# Mutations in a minibinder designed against a phBC6A51-type homeodomain protein

The starting design is a 72-residue minibinder that lays two helices and their connecting loop against a largely helical surface. Its target is a homeodomain phBC6A51-type domain-containing protein from the Microgenomates group, possibly a single domain of it.

Target: MSNPMGRPQISISAKDLLFRKLEPYLNAGFSLRKACREAKANRAWVYTLIQRDDTFADQITRAKQYLEVYFITFIAHLVSGYSFRILRGEQIKTEELDFLKWYAVHANHMSEEFGRRINPVPAIDPEMEIRKFKRIMAECKENPN

Starting binder: MPSFKSLSDAAKYFAEEKKKGKSKEDLKDELRIALFSFLNSKMQEAIENGKPLSLDADDLKHLPDFFDLIFS

Co-folded model of the target and the binder:
Amino acid sequence: MSNPMGRPQISISAKDLLFRKLEPYLNAGFSLRKACREAKANRAWVYTLIQRDDTFADQITRAKQYLEVYFITFIAHLVSGYSFRILRGEQIKTEELDFLKWYAVHANHMSEEFGRRINPVPAIDPEMEIRKFKRIMAECKENPN
Amino acid sequence: MPSFKSLSDAAKYFAEEKKKGKSKEDLKDELRIALFSFLNSKMQEAIENGKPLSLDADDLKHLPDFFDLIFS
């Protein structure tokens, strides 16, 4: 009797394989329609799964938001660094201070969009993000047309 | 996929491709990819140099414009 979900038999369901095909394009910011076209995925099946499978729908949503979350995280790292220098009494450049002022104006919007995680320095593993980005770019290059 | 050393260069590319008639959807896709590439390159520089993440003044000036593009 087959086990399409594959636990713990290290088998991968068809929907997991489908998501893995879509993920790099969604992470890169492609619309779902364009990601399906580039990944050569059946769009009708993808939309059906989104309606019927809450886990798959959540995976798609999170993948679509990856770049936005990464960008917010990058900004938080900048702000933390500059803020730490100010607290130590170090001089910062006018452009760095202007950026901090811009961030202060927009902090509530960022918090509302991505929950209440703006204030902690986000836990990004830079080595993992670089490897993931290189993989995404290689997959996009493999399918240039 | 173009790779940019600065956000100023990315903004110039975006403006030029818009003049060539590239669709708004394609411009956004390319710009998001270019932004992601730029952010990763800066993160890699910080790791390799063992220094806190920082951006040049020109990049800092452009970063709010890219935030608006991503979240609009």

Binder helix 2 rests on target Tyr70, Phe71 and Phe74, with binder Asp26 and Asp29 forming salt bridges to target Lys34. The loop meets target Leu78 and Tyr82, and helix 3 runs past target Phe99 and Trp102. All structures and effects on binding are computational estimates, and none has been measured. Each trial mutates the best binder so far, called the template.

## 1. p.Ser37Met + p.Ser54Tyr

The pair p.Ser37Met + p.Ser54Tyr is predicted to be neutral and is not kept. In helix 2, methionine retains serine's contact with target Phe133 and also reaches Met137. In the loop, tyrosine gives up serine's hydrogen bond to target Tyr82 and only grazes Lys93. Gain and loss may cancel, or both may matter little.

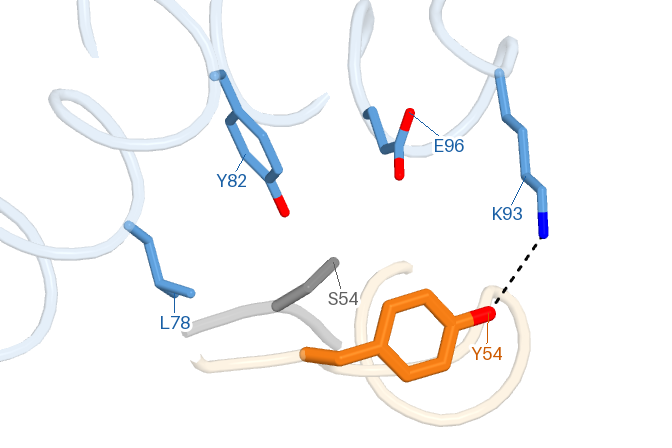
p.Ser54Tyr near target Leu78, Tyr82 and Lys93, with the old side chain gray, the new one orange and target residues blue. In every panel, a dashed line is a polar contact in that particular model; the text follows the consensus of the predictions, so the two can differ.

## 2. p.Leu35Met

The calculation is indifferent to p.Leu35Met, so the template stands. Both side chains pack from helix 2 against target Phe71, suggesting that either aliphatic shape can cover this edge of the ring.

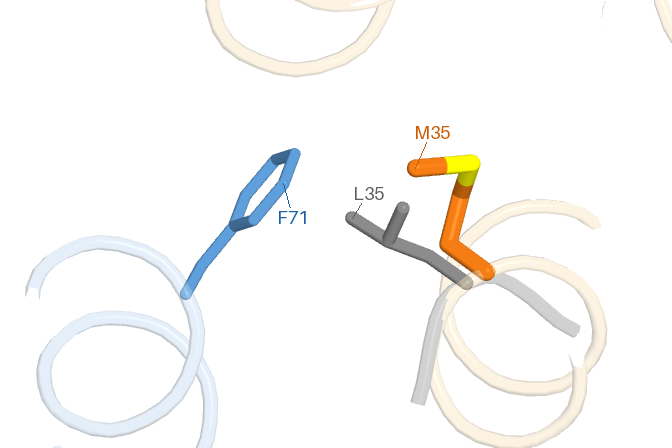
p.Leu35Met beside target Phe71.

## 3. p.Ser54Lys + p.Leu55Arg

Together, p.Ser54Lys + p.Leu55Arg are predicted to be severely damaging and are discarded. No reliable binding arrangement emerges. In the template loop, Ser54 and the backbone of Leu55 hydrogen-bond to target Tyr82, while the leucine side chain lies on target Phe74 and Leu78. Forcing a charge onto that hydrophobic patch is a plausible cause, although the lysine may contribute.

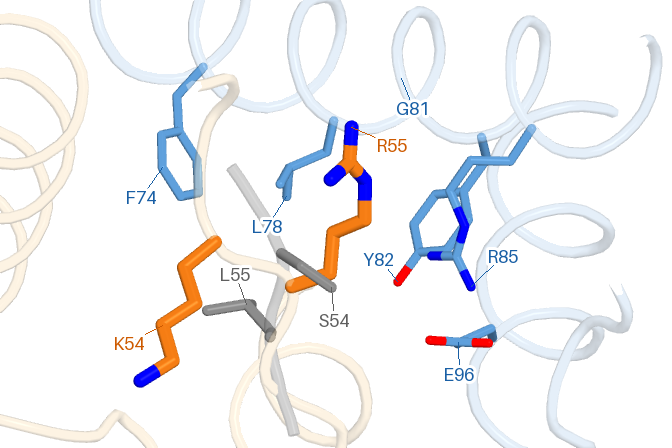
p.Ser54Lys + p.Leu55Arg near target Phe74, Leu78, Tyr82 and Arg85.

## 4. p.Ala57Met + p.Phe66Ile

The combination p.Ala57Met + p.Phe66Ile comes out far behind in the prediction and is dropped. The binder cannot be placed with confidence. In the template's helix 3, Ala57 sits against target Glu95, while Phe66 scarcely reaches target Phe71. Methionine might crowd the interface, or isoleucine might disturb the binder's own packing, but the contacts do not settle this.

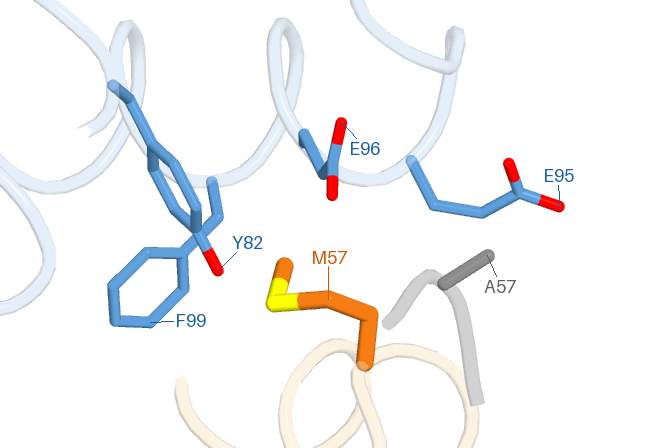
p.Ala57Met near target Tyr82, Glu95, Glu96 and Phe99.

## 5. p.Met43Asp + p.Pro64Trp

The calculation strongly disfavors p.Met43Asp + p.Pro64Trp, and the template is retained. The modelled complex becomes uncertain. Originally, Met43 in helix 2 touches target Phe74 and Pro126, and Pro64 in helix 3 touches target Trp102. Aspartate could be costly to bury against an aromatic ring, and tryptophan could be too bulky. Their effects cannot be separated.

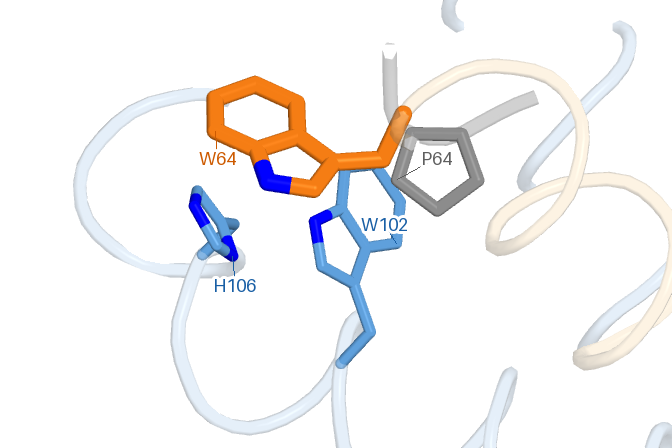
p.Pro64Trp near target Trp102 and His106, with the variant overlaid on the template's pose.

## 6. p.Phe67Tyr

The mutation p.Phe67Tyr is predicted to boost binding and enters the template. From helix 3, phenylalanine contacts target Phe71, Ile72, Trp102, His109 and Met110, whereas tyrosine keeps only Phe71 and Ile72. The salt bridge from binder Asp29 to target Lys34 also disappears. These contacts do not explain the gain, though a hydroxyl could suit the partly polar surroundings.

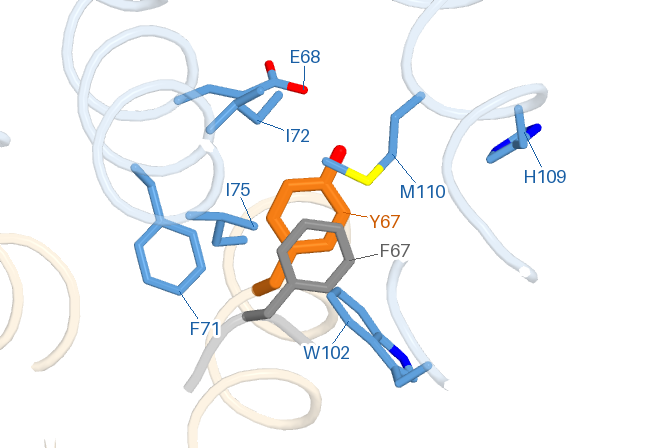
p.Phe67Tyr near target Phe71, Ile72, Trp102 and His109.

## 7. p.Leu39Met + p.Pro64Met

The pair p.Leu39Met + p.Pro64Met comes out ahead in the prediction, and both are carried forward. Each methionine keeps its predecessor's target partners: Tyr70, Phe71 and Phe74 for position 39 in helix 2, and Phe99 and Trp102 for position 64. Binder Leu53 gains contact with target His77, and binder Tyr67 with target Trp102. Flexible methionines may fit the rings better, and removing proline may regularize helix 3, but neither mutation is tested alone.

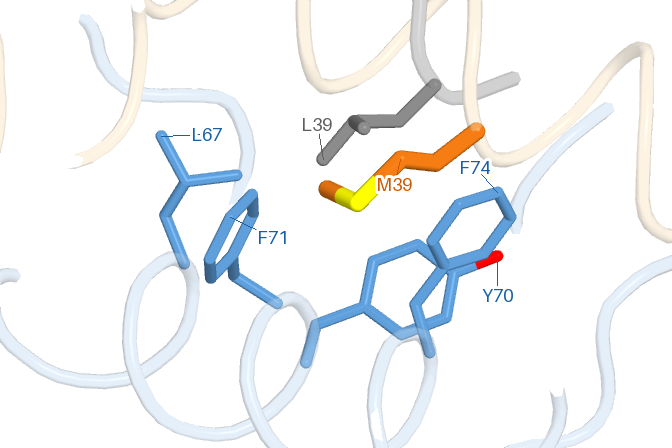
p.Leu39Met among target Leu67, Tyr70, Phe71 and Phe74.

## 8. p.Pro52His

The loop mutation p.Pro52His is predicted to be neutral and is not adopted. Proline only brushes target Gly81, while histidine packs against both Gly81 and Phe84. Extra contact at this margin apparently adds little.

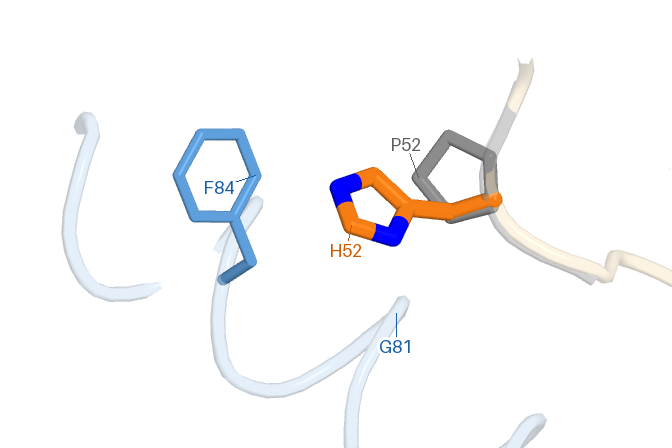
p.Pro52His beside target Gly81 and Phe84, with the template overlaid on the new pose.

## 9. p.Asp29Glu + p.Phe71Leu

The calculation favors p.Asp29Glu + p.Phe71Leu, and this variant becomes the template. In helix 2, aspartate hydrogen-bonds to target Ser31. Glutamate keeps that bond, adds one to the Ser31 backbone, packs on target Phe30 and restores the salt bridge to target Lys34, presumably through its longer reach.

At the end of helix 3, leucine still touches target Glu68 and Phe71 but exchanges target Leu67 for Ile72. Binder Arg32 also gains a salt bridge to target Glu68. Either mutation, or both, could account for the improvement.

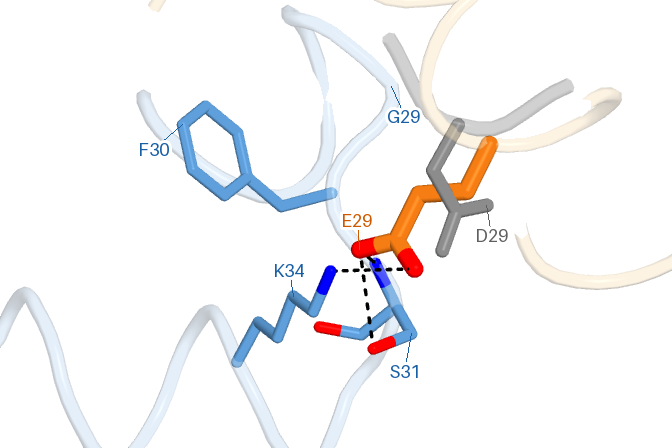
p.Asp29Glu near target Gly29, Phe30, Ser31 and Lys34.

## 10. p.Leu71Tyr

The mutation p.Leu71Tyr is predicted to be tolerated without benefit, so leucine stays. Tyrosine preserves the packing on target Glu68, Phe71 and Ile72, reaches Glu113 and hydrogen-bonds to the Glu68 backbone. The site seems to accept an aromatic or an aliphatic residue that maintains this packing.

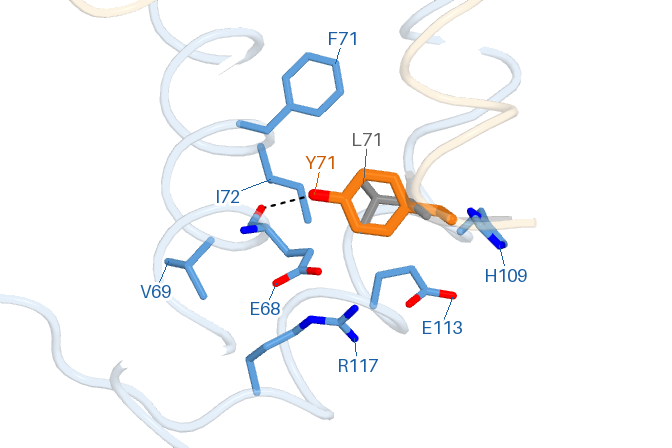
p.Leu71Tyr near target Glu68, Phe71, Ile72 and Glu113, with the template overlaid on the new pose.

## 11. p.Met39Trp + p.Leu63Tyr

Jointly, p.Met39Trp + p.Leu63Tyr are predicted to be highly deleterious and are set aside. No dependable model of the complex results. In the template, Met39 and Leu63 approach target Phe71 and Phe74 from different helices, with Leu63 also touching target Phe99. One or both larger rings probably overfill this central space.

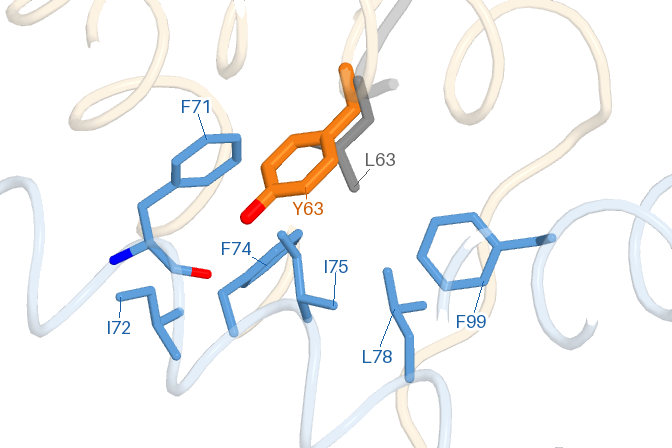
p.Leu63Tyr near target Phe71, Phe74, Ile75 and Phe99, with the variant overlaid on the template's pose.

## 12. p.Leu71Arg

The mutation p.Leu71Arg is predicted to diminish binding and is not kept. Arginine leaves target Glu68, Phe71 and Ile72 to form a hydrogen bond with His109 and a salt bridge with Glu113. These polar links apparently fail to repay the loss of packing that leucine and tyrosine both provide.

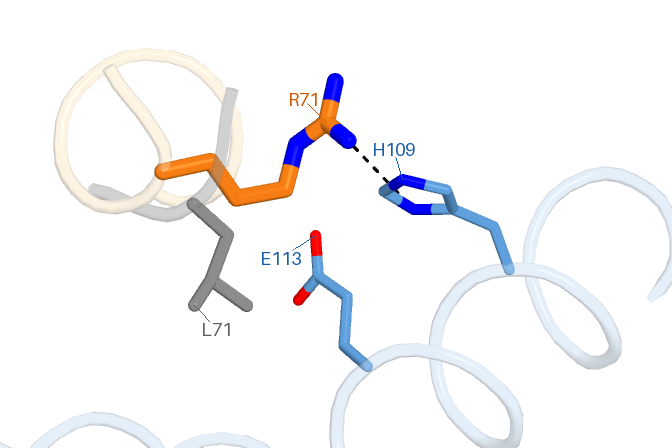
p.Leu71Arg beside target His109 and Glu113, with the template overlaid on the new pose.

## 13. p.Ile70Asn

In the prediction, p.Ile70Asn comes out behind, leaving the template unchanged. Isoleucine in helix 3 packs on target Glu68 and Phe71, whereas asparagine makes no consistent contact. The polar amide probably leaves part of that phenylalanine uncovered, and it is also less suited to a helix.

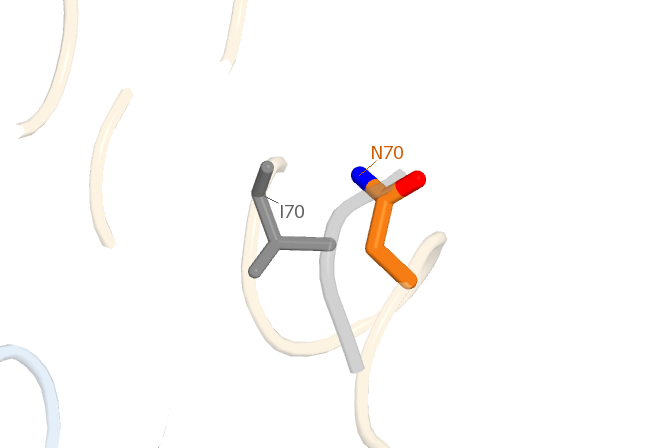
p.Ile70Asn, with the template overlaid on the new pose and no target residue near enough to draw.

## 14. p.Leu35Ile + p.Leu60Gln

The pair p.Leu35Ile + p.Leu60Gln leaves predicted binding essentially unchanged and is not retained. Isoleucine, like leucine and methionine, packs on target Phe71. In helix 3, Leu60 lies against target Tyr82, Glu95, Glu96 and Phe99. Glutamine keeps the aromatic contacts and hydrogen-bonds to Tyr82 and the Glu95 backbone, while binder Ser54 loses its bond to Tyr82. These polar partners may let the site accommodate an amide.

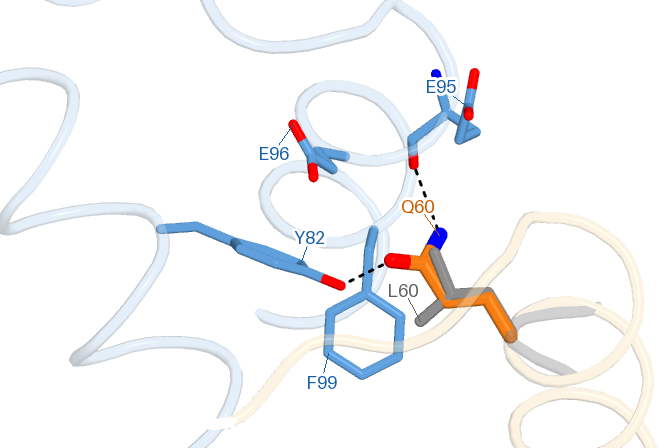
p.Leu60Gln among target Tyr82, Glu95, Glu96 and Phe99, with the template overlaid on the new pose.

## 15. p.Met43Trp

The mutation p.Met43Trp is predicted to be neutral, and methionine remains. Tryptophan keeps the contacts with target Phe74 and His77 and adds Tyr70. There appears to be room for a large hydrophobic group here, but no reward for it.

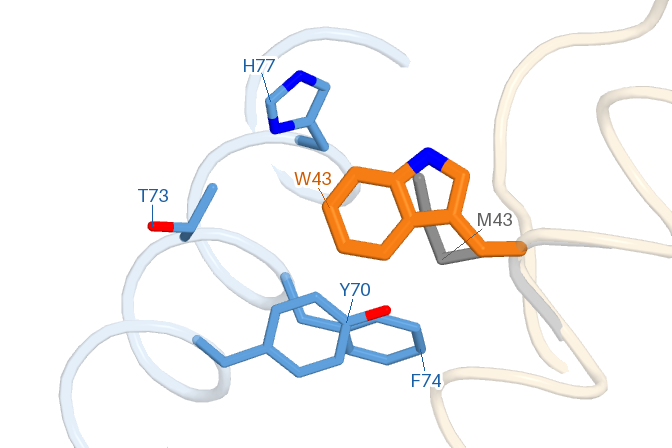
p.Met43Trp near target Tyr70, Phe74 and His77.

## 16. p.Ile33Tyr + p.Tyr67Thr

The combination p.Ile33Tyr + p.Tyr67Thr is heavily disfavored by the calculation and is discarded. At position 33 in helix 2, tyrosine keeps isoleucine's contact with target Phe30 but trades Gly29 for Ala28. Binder Glu29 and Arg32 lose their hydrogen bonds to the target backbone.

In this template, Tyr67 packs on target Phe71, Trp102, His106 and Met110 and hydrogen-bonds to His109. The shorter threonine reaches only Phe71 and Trp102. The disturbance at either site could explain the decline.

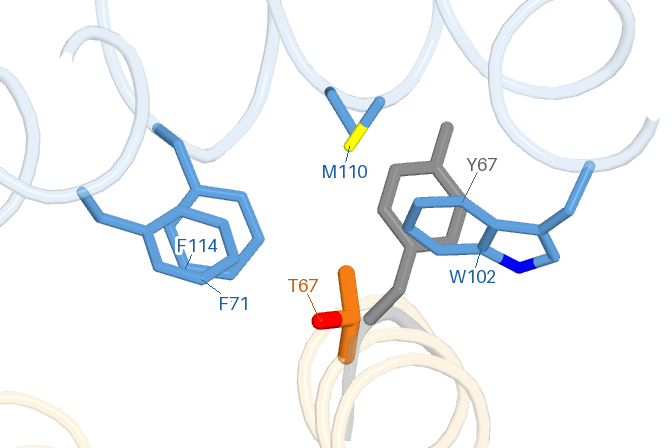
p.Tyr67Thr near target Phe71, Trp102 and Met110, with the template overlaid on the new pose.

## The resulting design

The best design is that of trial 9, carrying p.Asp29Glu + p.Leu39Met + p.Pro64Met + p.Phe67Tyr + p.Phe71Leu. It comes out far ahead of the starting binder in the prediction, and its interface is modelled with confidence.

Final binder: MPSFKSLSDAAKYFAEEKKKGKSKEDLKEELRIALFSFMNSKMQEAIENGKPLSLDADDLKHLMDFYDLILS

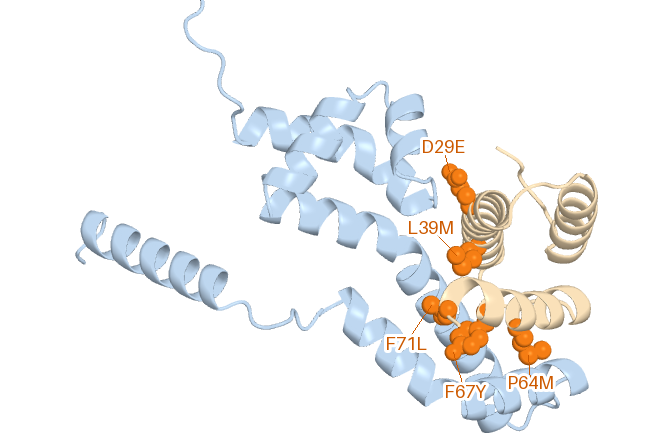
The final complex, with the target pale blue, the binder pale orange and side chains that differ from the start as orange spheres.

## What the predictions favor

The predictions favor hydrophobic coverage of target Tyr70, Phe71, Phe74, Leu78, Phe99 and Trp102. Binder Phe36, Met39, Leu55, Leu63, Met64 and Ile70 supply much of it, with medium-sized aliphatic side chains at the center. Position 67 is best served by tyrosine, the only mutation predicted to help on its own. Position 71 accepts leucine or tyrosine, and positions 35 and 43 allow varied hydrophobic residues.

Polar groups fit around the rim, where binder Glu29 meets target Ser31 and Lys34, and binder Arg32 meets target Glu68. Position 60 also appears to tolerate glutamine.

The calculation argues against exchanging packing for polarity at binder positions 70 and 71. On the evidence of paired mutations only, it also cautions against charges at 43 or 55, bulky rings at 39, 63 or 64, and a short side chain at 67. Methionine at 57, isoleucine at 66, lysine at 54 and tyrosine at 33 remain suspect for the same reason.